Side-chain changes in a minibinder against 7,8-dihydro-8-oxoguanine triphosphatase

The target, 7,8-dihydro-8-oxoguanine triphosphatase from the Parcubacteria group: MIHGAGVIVVNKKGEVLMQHRDNKPTIFWPDHWCYPGGSTEANEDFELAARRELEEETGYIADTLYPLIEENYKRTDEEIVRRHIFWTIYDNKQEIKCNEGSEMKFLKLEELEGKKFIPGQKQLCHLAVEQAKAKNLQ

The starting design, a 70-residue minibinder: SMITYEKYMDILAEVMRIINKEGIKDPEKKKEVVREVAKKHGVTFEEFQKELKRRGAVLYVVLPELFLIN

Computed backbone of the complex, before any changes:
């Protein structure tokens, strides 16, 4: 079983940090949008992997990662991924870099419509924004 | 399962939005929201619950009650 971790960074406007993947036939999900994430490494727990991937791809060092969902996701007919998805609130201080993909930017939830996403990620972004709204009111 | 992943995730996201917006705390009312949203997508509550179990889903923030088999 493959183990994956990802993190949805939500800013104060309720936008989500998304990567536009390169349109190359040699990579998985070319021309799709996704939030930062990747496979765990040896002896790496899911939270550490999420932090590492976020920093590698964007330069962003998150403070608190909040768990959102864990699930088995069928990537292909023969591949099942156990994925752990976290969310965090953008600190409005650190620069976001595009170290991977063709573009790294904050998107409004309305802007997700009409784009191609790694399966389930659009819906998880909606969930993360709902959690951020709930926490912001406290 | 007869439910596509996209449909399953659409139901989950809509349920979360409703529960948070309306401040629903009662587990039975949460189940009714799930039932009504799923129904709009042609899905029974039982089919949706089976999909959650099949995926080994842990929903940290919305529906922990659905893993307590009732």
């Amino acid at each position: 079983m493959i183990h994956g971790a990802g993190v949805i960074v939500v800013n104060k406007k309720g936008e989500v940090l998304m990567q536009h993947r390169d349109n190359k036939p040699t990579i998985f999900w070319p021309d799709h949008w996704c939030y930062p994430g990747g496979s765990t490494e040896a002896n790496e727990d899911f939270e550490l992997a999420a932090r590492r991937e976020l920093e590698e791809e964007t330069g962003y060092i998150a403070d608190t990662l909040y768990p959102l969902i864990e699930e088995n996701y069928k990537r292909t007919d023969e591949e099942i991924v156990r994925r752990h998805i976290f969310w965090t609130i953008y600190d409005n201080k650190q620069e976001i870099k595009c170290n991977e993909g063709s573009e790294m930017k904050f998107l409004k939830l309305e802007e997700l419509e009409g784009k191609k996403f790694i399966p389930g990620q659009k819906q998880l972004c909606h969930l993360a924004v709902e959690q951020a709204k709930a926490k912001n009111l406290q | 399962s007869m439910i596509t992943y996209e449909k399953y995730m659409d139901i989950l996201a809509e349920v979360m939005r409703i529960i948070n917006k309306e401040g629903i705390k009662d587990p039975e009312k949460k189940k009714e929201v799930v039932r009504e949203v799923a129904k709009k997508h042609g899905v029974t509550f039982e089919e949706f619950q089976k999909e959650l179990k099949r995926r080994g889903a842990v929903l940290y923030v919305v529906l922990p009650e659905l893993f307590l088999i009732n």

The site on the target combines a strand running from Pro67 to Tyr73, the nearby Arg82 and Arg83, a loop at Pro119 and Gly120, and a helical face from Gln123 to Gln131. The binder lays its first helix along that face, while the end of its third helix and the following loop, residues 55 to 61, run beside the strand. All structures here are computed, and each outcome is a predicted shift in binding rather than a measurement. Every candidate is compared with the parent, the best design up to that point.

What does Glu6Asp/Gly56Val do to the starting design? Predicted binding is unchanged, and the parent stays. In the binder's first helix, the shorter Asp6 loses the hydrogen bond that glutamate makes to the target's Gln123. In the loop, Val56 keeps the backbone hydrogen bond to the target's Arg82 and adds side-chain contact with it. The changes may each matter little, or they may cancel.

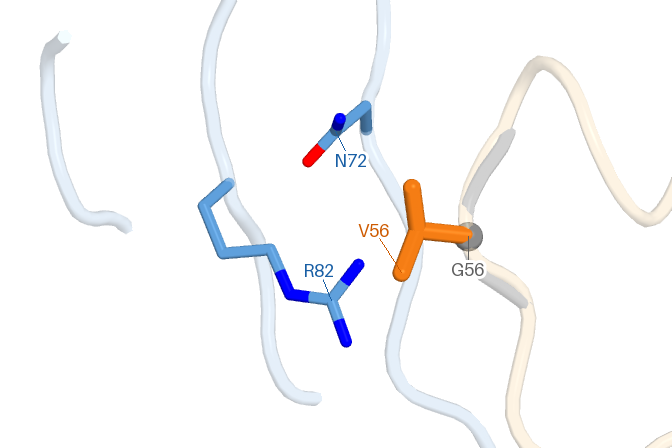
Gly56Val beside Asn72 and Arg82, with the old side chain in gray, the new one in orange and target residues in blue. Only one of the repeated predictions is pictured each time, with dashes for its possible hydrogen bonds; the text follows the consensus of the predictions, so the two can differ.

How does Arg55Glu/Gly56Met fare? It ranks lower and is dropped. In the parent, Arg55 at the end of the third helix pairs its backbone with that of the target's Asn72, and both binder positions make backbone hydrogen bonds to the target's Arg82. The candidate cannot be placed on the target with confidence, so its contacts offer no explanation, and neither change can be singled out.

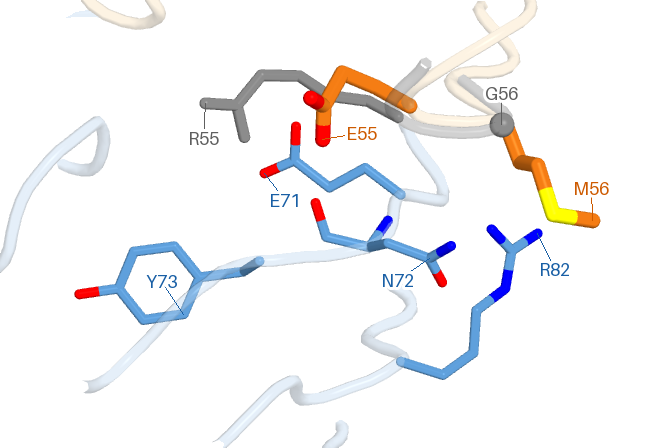
Arg55Glu/Gly56Met near the target's Glu71, Asn72, Tyr73 and Arg82.

What follows from Val58Ile in the binder's loop? The candidate ranks level with the parent, which is retained. Both residues rest against the target's Glu70 and pair with its backbone. Isoleucine keeps valine's branched shape, and its extra carbon finds no new partner.

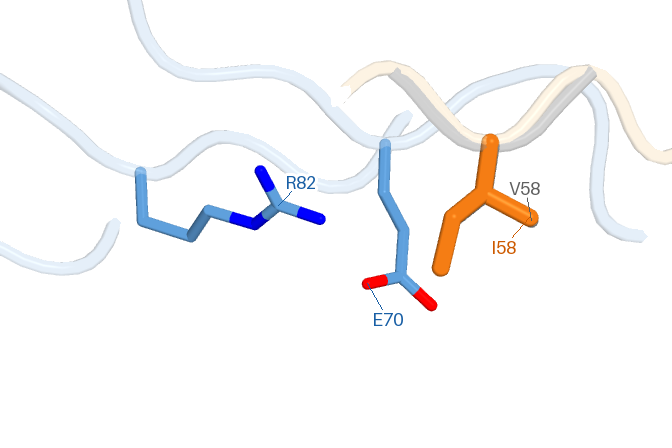
Val58Ile with the target's Glu70 and Arg82.

And Leu59Ile, one position along? There is no predicted gain or loss, so Leu59 remains. Either isomer lies against the target's Ile69, which suggests that this hydrophobic contact is indifferent to where the side chain branches.

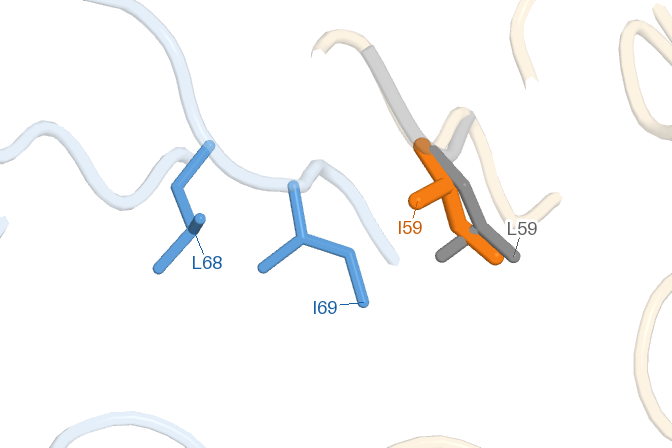
Leu59Ile beside the target's Leu68 and Ile69.

Does Tyr60Phe alter the prediction? Affinity is expected to stay about the same, and the change is not kept. The binder's Tyr60 lies along the target's Pro67 to Glu70, pairs with the Leu68 backbone and hydrogen bonds to Glu70. Phenylalanine lacks the hydroxyl and gives up the Glu70 bond, but keeps the rest and also reaches the target's His84. The binder's Val58 loses its side-chain contact with Glu70. The hydroxyl appears dispensable here.

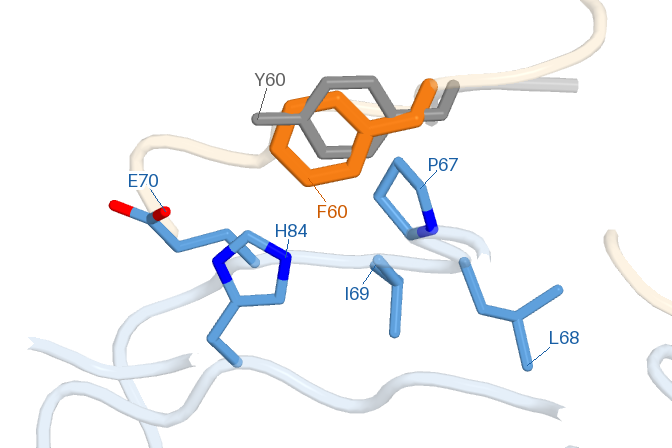
Tyr60Phe among the target's Pro67, Leu68, Ile69, Glu70 and His84.

Where does Arg55Met/Val58Tyr rank? About equal to the parent, which carries on. Met55 still pairs with the backbone of the target's Asn72, although the bond to Arg82 goes, and Tyr58 meets the target's Glu70 just as valine does. Backbone pairing can be supplied by many residue types, which may be why such different side chains are accepted.

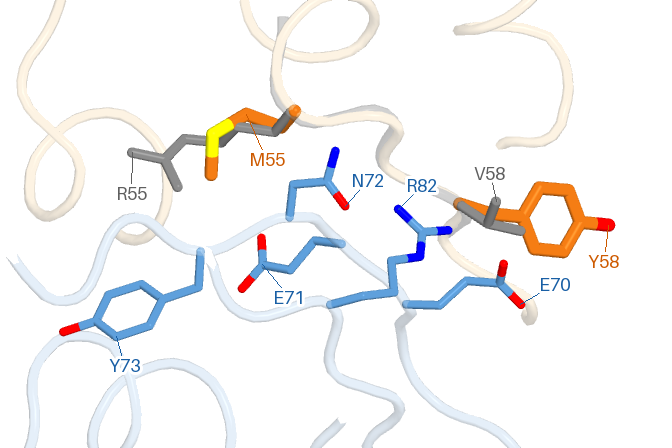
Arg55Met/Val58Tyr with the target's Glu70 to Tyr73 and Arg82.

What comes of Met16Val in the first helix? Predicted binding is improved, and this candidate becomes the parent. Methionine reaches the target's Leu127, Glu130 and Gln131, whereas valine touches Leu127 and Glu130 alone. The binder's Ala13 now meets Leu127, and its Tyr60 loses contact with the target's Ile69. One reading is that a compact hydrophobic side chain lets the helix settle more snugly around Leu127.

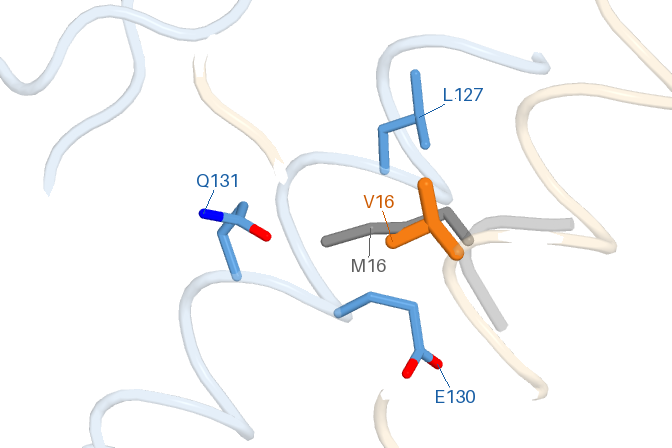
Met16Val facing the target's Leu127, Glu130 and Gln131.

With Val16 in place, what is the effect of Ala13Val/Val61Phe? It brings a large predicted gain, and both changes are carried forward. In the helix, Val13 extends alanine's contact with the target's Leu127 to Gln123 and His126. In the loop, Val61 touches only the target's Gln131, while Phe61 also reaches Leu68 and Leu127, bridging strand and helix. The binder's Arg17 gains contact and a hydrogen bond with His126 and a salt bridge with Glu130, although its Arg55 loses a hydrogen bond to the Asn72 backbone. Covering the hydrophobic Leu127 from both helix and loop is a plausible cause, but the credit belongs to the pair.

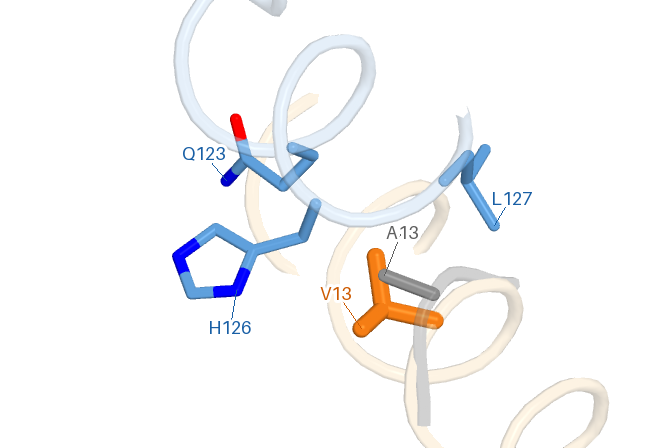
Ala13Val against the target's Gln123, His126 and Leu127.

How does Leu12Lys/Tyr60Phe compare with this parent? It ranks far lower and is discarded. Leu12, in the first helix, only grazes the target's Leu127, and Lys12 forms a salt bridge with the target's Glu71 instead. Phe60 trades the Glu70 hydrogen bond for a backbone one to Gln131. The binder's Met9 gains contact with Gly120, but its Phe61 comes away from Leu127 and its Arg17 no longer rests on His126. Since Tyr60Phe alone is neutral in the starting design, suspicion falls on the lysine, whose charge may disturb the hydrophobic cluster, though it is never tried alone.

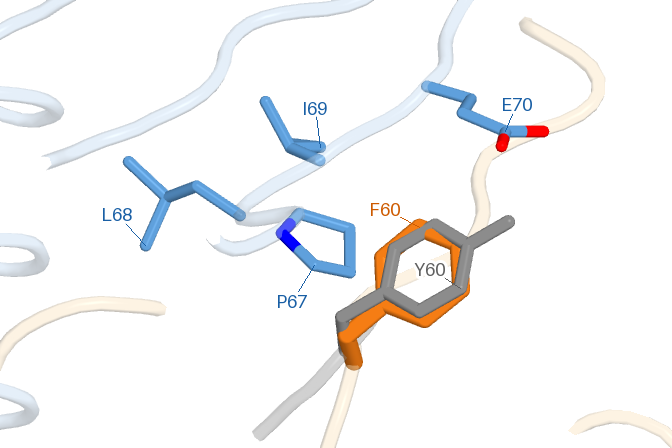
Tyr60Phe along the target's Pro67 to Glu70.

What about Tyr60His? Predicted binding holds steady, and Tyr60 stays. Histidine reproduces tyrosine's contacts along the target's Pro67 to Glu70, including the Leu68 backbone pairing and the Glu70 hydrogen bond. A smaller, more polar ring seems to cover this strand equally well.

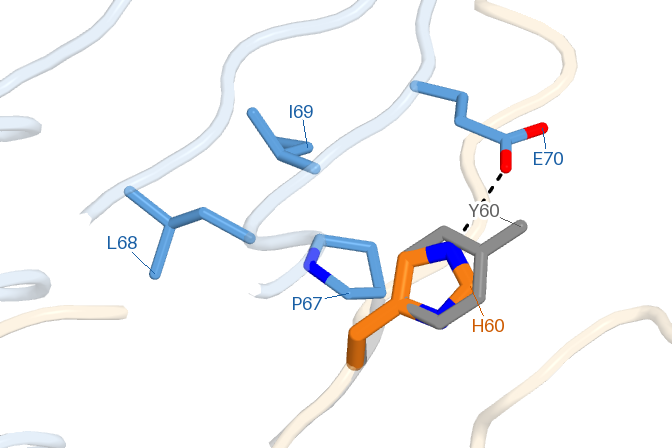
Tyr60His beside the target's Pro67, Leu68, Ile69 and Glu70.

How does the loop respond to Val58Ala? The change is expected to reduce affinity and is set aside. Ala58 still pairs with the backbone of the target's Glu70 but no longer lies against that residue, and the binder's Arg55 regains its hydrogen bond to the Asn72 backbone. Given that isoleucine and tyrosine are tolerated, position 58 probably needs at least valine's bulk.

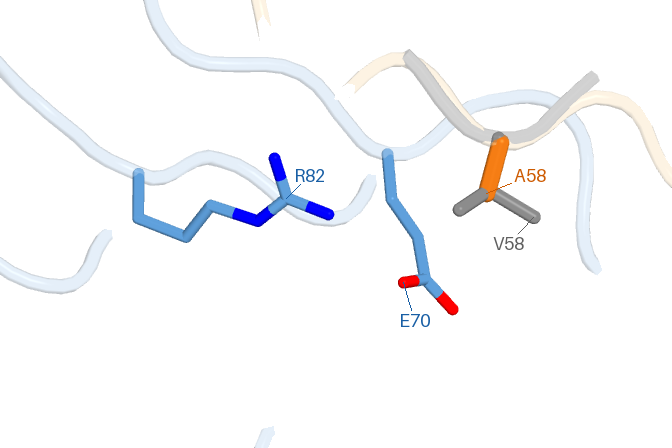
Val58Ala near the target's Glu70 and Arg82.

What happens with Asp10Ser in the first helix? The result is a predicted loss, so Asp10 is kept. Aspartate hydrogen bonds to the target's Gln123, while serine scarcely reaches it. A carboxylate is a good acceptor for glutamine's amide, and the shorter hydroxyl side chain apparently cannot stand in.

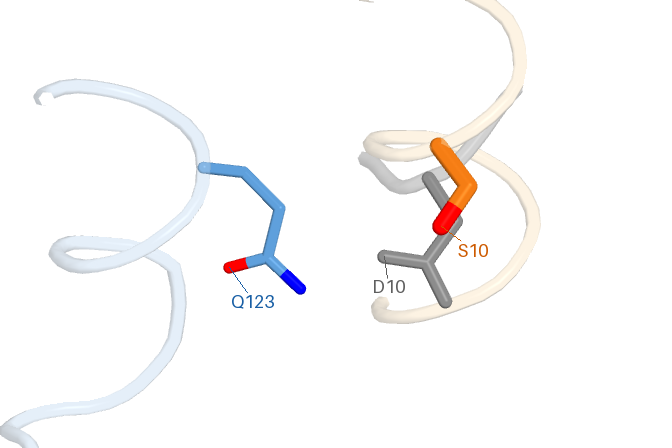
Asp10Ser opposite the target's Gln123.

Where does Ala57His/Tyr60Asn leave the design? Predicted binding is reduced, and the parent stands. In the loop, Ala57 only brushes the target's Glu70 and Glu71, whereas His57 contacts Ile69 and Glu71 and hydrogen bonds to the latter. Asn60, however, holds no lasting contact with the target, not even the Leu68 pairing. The binder's Tyr5 also loses its contact with Glu71 and its bond to Arg83, and its Arg17 stops resting on His126. Losing the ring at position 60 may be responsible, but His57 could equally be displacing Tyr5.

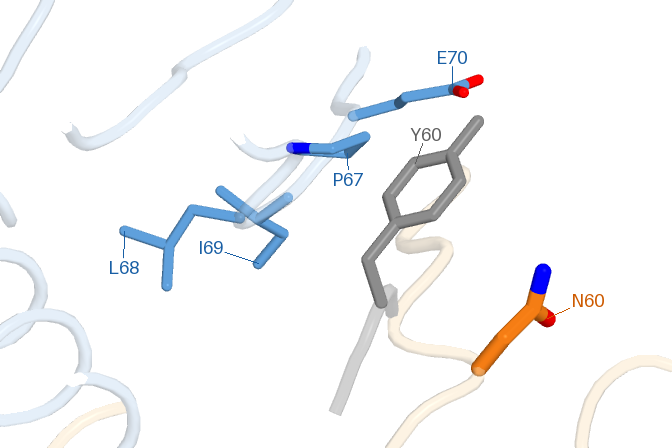
Tyr60Asn with the target's Pro67 to Glu70.

What does Phe61Gln do? This candidate ranks lower and goes no further. The phenyl ring spans the target's Leu68, Leu127 and Gln131, while glutamine manages only a faint touch on Gln131. The binder's Arg17 again stops resting on His126. A polar amide is a poor partner for leucines, and the result supports a role for Phe61 in the earlier predicted gain.

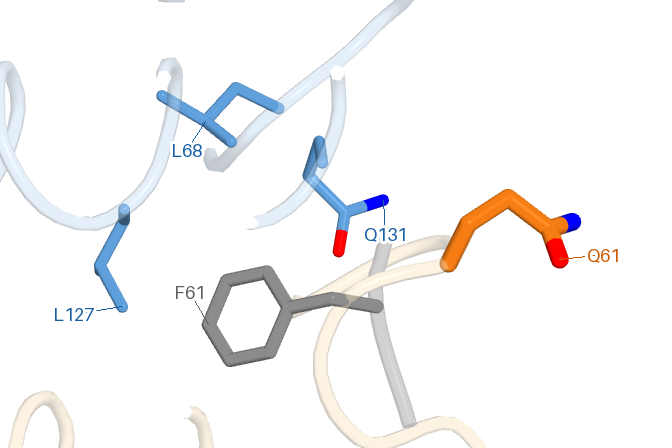
Phe61Gln near the target's Leu68, Leu127 and Gln131.

How does Met9Asn fare in the first helix? It makes no appreciable difference to predicted binding, and the parent is retained. Methionine touches the target's Gln123 and Leu124, and asparagine keeps only Gln123. Methionine's contact with Leu124 therefore seems to be worth little.

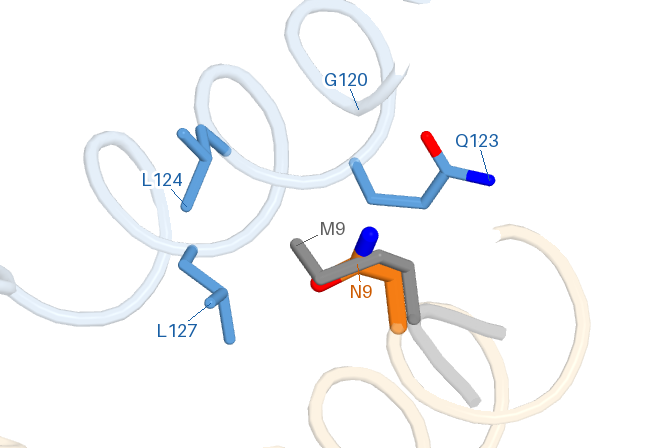
Met9Asn among the target's Gly120, Gln123, Leu124 and Leu127.

What is the outcome of Ala57Ser? It ranks alongside the parent and is not adopted. Both of these small loop residues sit at the fringe of the target's Glu70 and Glu71, and the added hydroxyl forms no hydrogen bond to either.

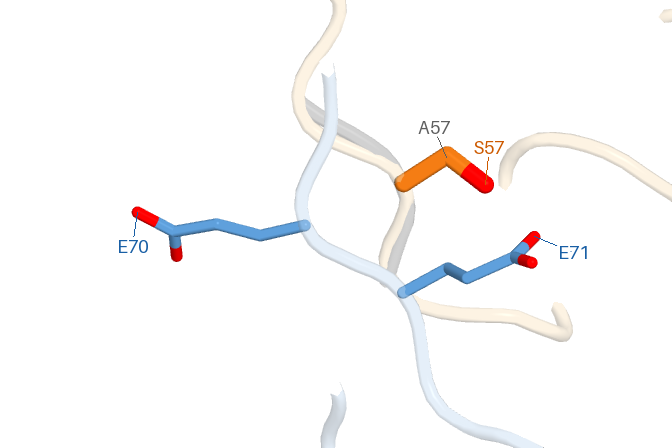
Ala57Ser beside the target's Glu70 and Glu71.

What does Met9Leu bring? It is expected to enhance affinity, and the candidate takes over as parent. Leucine keeps methionine's contacts with the target's Gln123 and Leu124 and adds Gly120. Meanwhile the binder's Glu6 loses its hydrogen bond to Gln123, and its Tyr60 loses contact with Ile69. As asparagine and methionine rank alike, hydrophobicity alone is an unlikely explanation. Leucine's branched shape may fit better into the space beside the glycine.

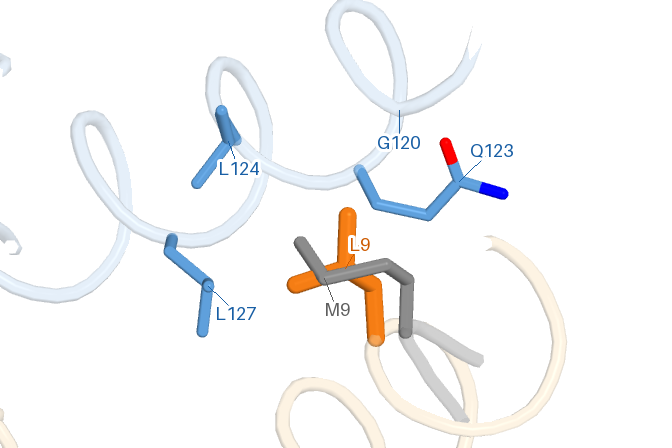
Met9Leu with the target's Gly120, Gln123, Leu124 and Leu127.

Does Tyr60His behave differently once Leu9 is present? Predicted binding is again unchanged, and tyrosine remains. Both rings lie on the target's Pro67, Leu68 and Glu70, with the same backbone pairing and Glu70 hydrogen bond, so they still look interchangeable.

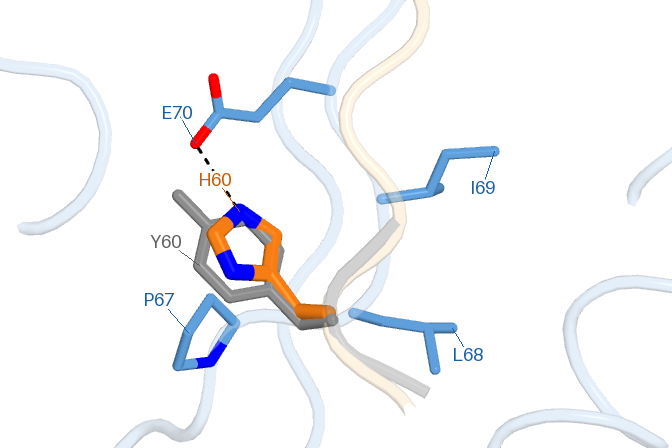
Tyr60His along the target's Pro67 to Glu70.

And what of Glu6Asp by itself? The ranking hardly moves, so the parent is kept. Here Glu6 only skims the target's Pro119, Gly120 and Gln123. Asp6 makes a hydrogen bond to Gln123, while the binder's Leu9 loses contact with Leu124. These effects may offset each other, but across the candidates a bond from position 6 does not track the outcome.

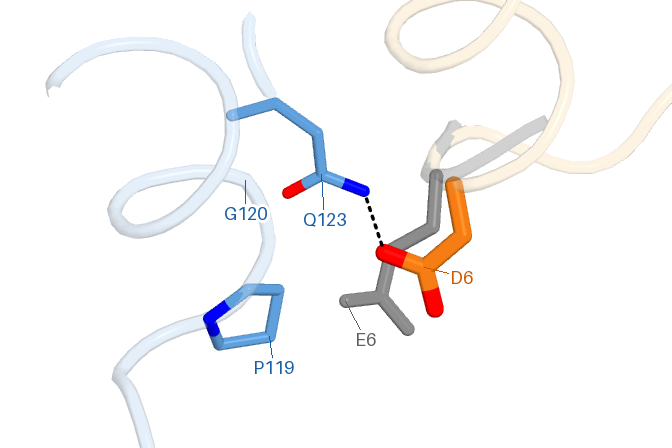
Glu6Asp near the target's Pro119, Gly120 and Gln123.

The best design overall carries Met9Leu/Ala13Val/Met16Val/Val61Phe. It ranks far higher than the starting design, and its interface is predicted with confidence.

Its sequence: SMITYEKYLDILVEVVRIINKEGIKDPEKKKEVVREVAKKHGVTFEEFQKELKRRGAVLYFVLPELFLIN

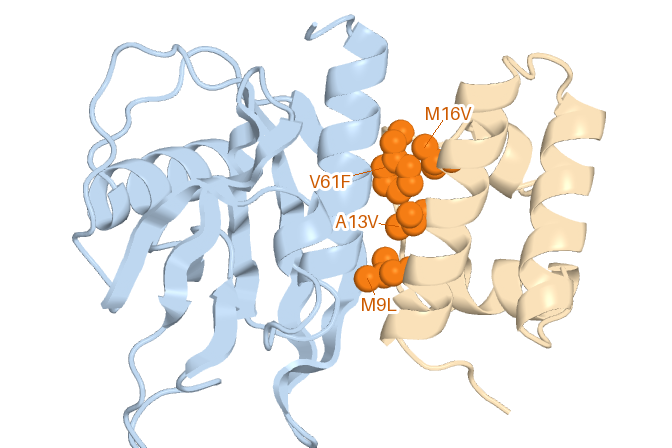
The whole final complex, with the target in pale blue, the binder in pale orange and side chains that differ from the start as orange spheres.

Against the target's helix, the predictions favor branched hydrophobic side chains: leucine at binder position 9 beside Gly120 and Leu124, and valines at 13 and 16 around Leu127. They also favor a large hydrophobic ring at 61, linking Leu127 to Leu68. Polar partners border this patch, with the binder's Asp10 bonding to Gln123, Arg17 to His126 and Glu130, and Asn20 to Glu130. The binder's Tyr5 ties Glu71, Tyr73 and Arg83 to the Pro119 loop, although it is never varied, and neither are Arg17 and Asn20.

Along the target's strand, the predictions favor backbone pairing from binder positions 55, 58 and 60, with at least valine's bulk at 58, leucine or isoleucine at 59, and tyrosine, phenylalanine or histidine at 60. Glutamate or aspartate serves at 6, and alanine or serine at 57. They disfavor serine at 10, alanine at 58 and glutamine at 61, as well as the pairs Arg55Glu/Gly56Met, Leu12Lys/Tyr60Phe and Ala57His/Tyr60Asn. A new salt bridge or hydrogen bond is unlikely to improve predicted binding if it comes at the cost of the close fit around Leu127 or along the strand.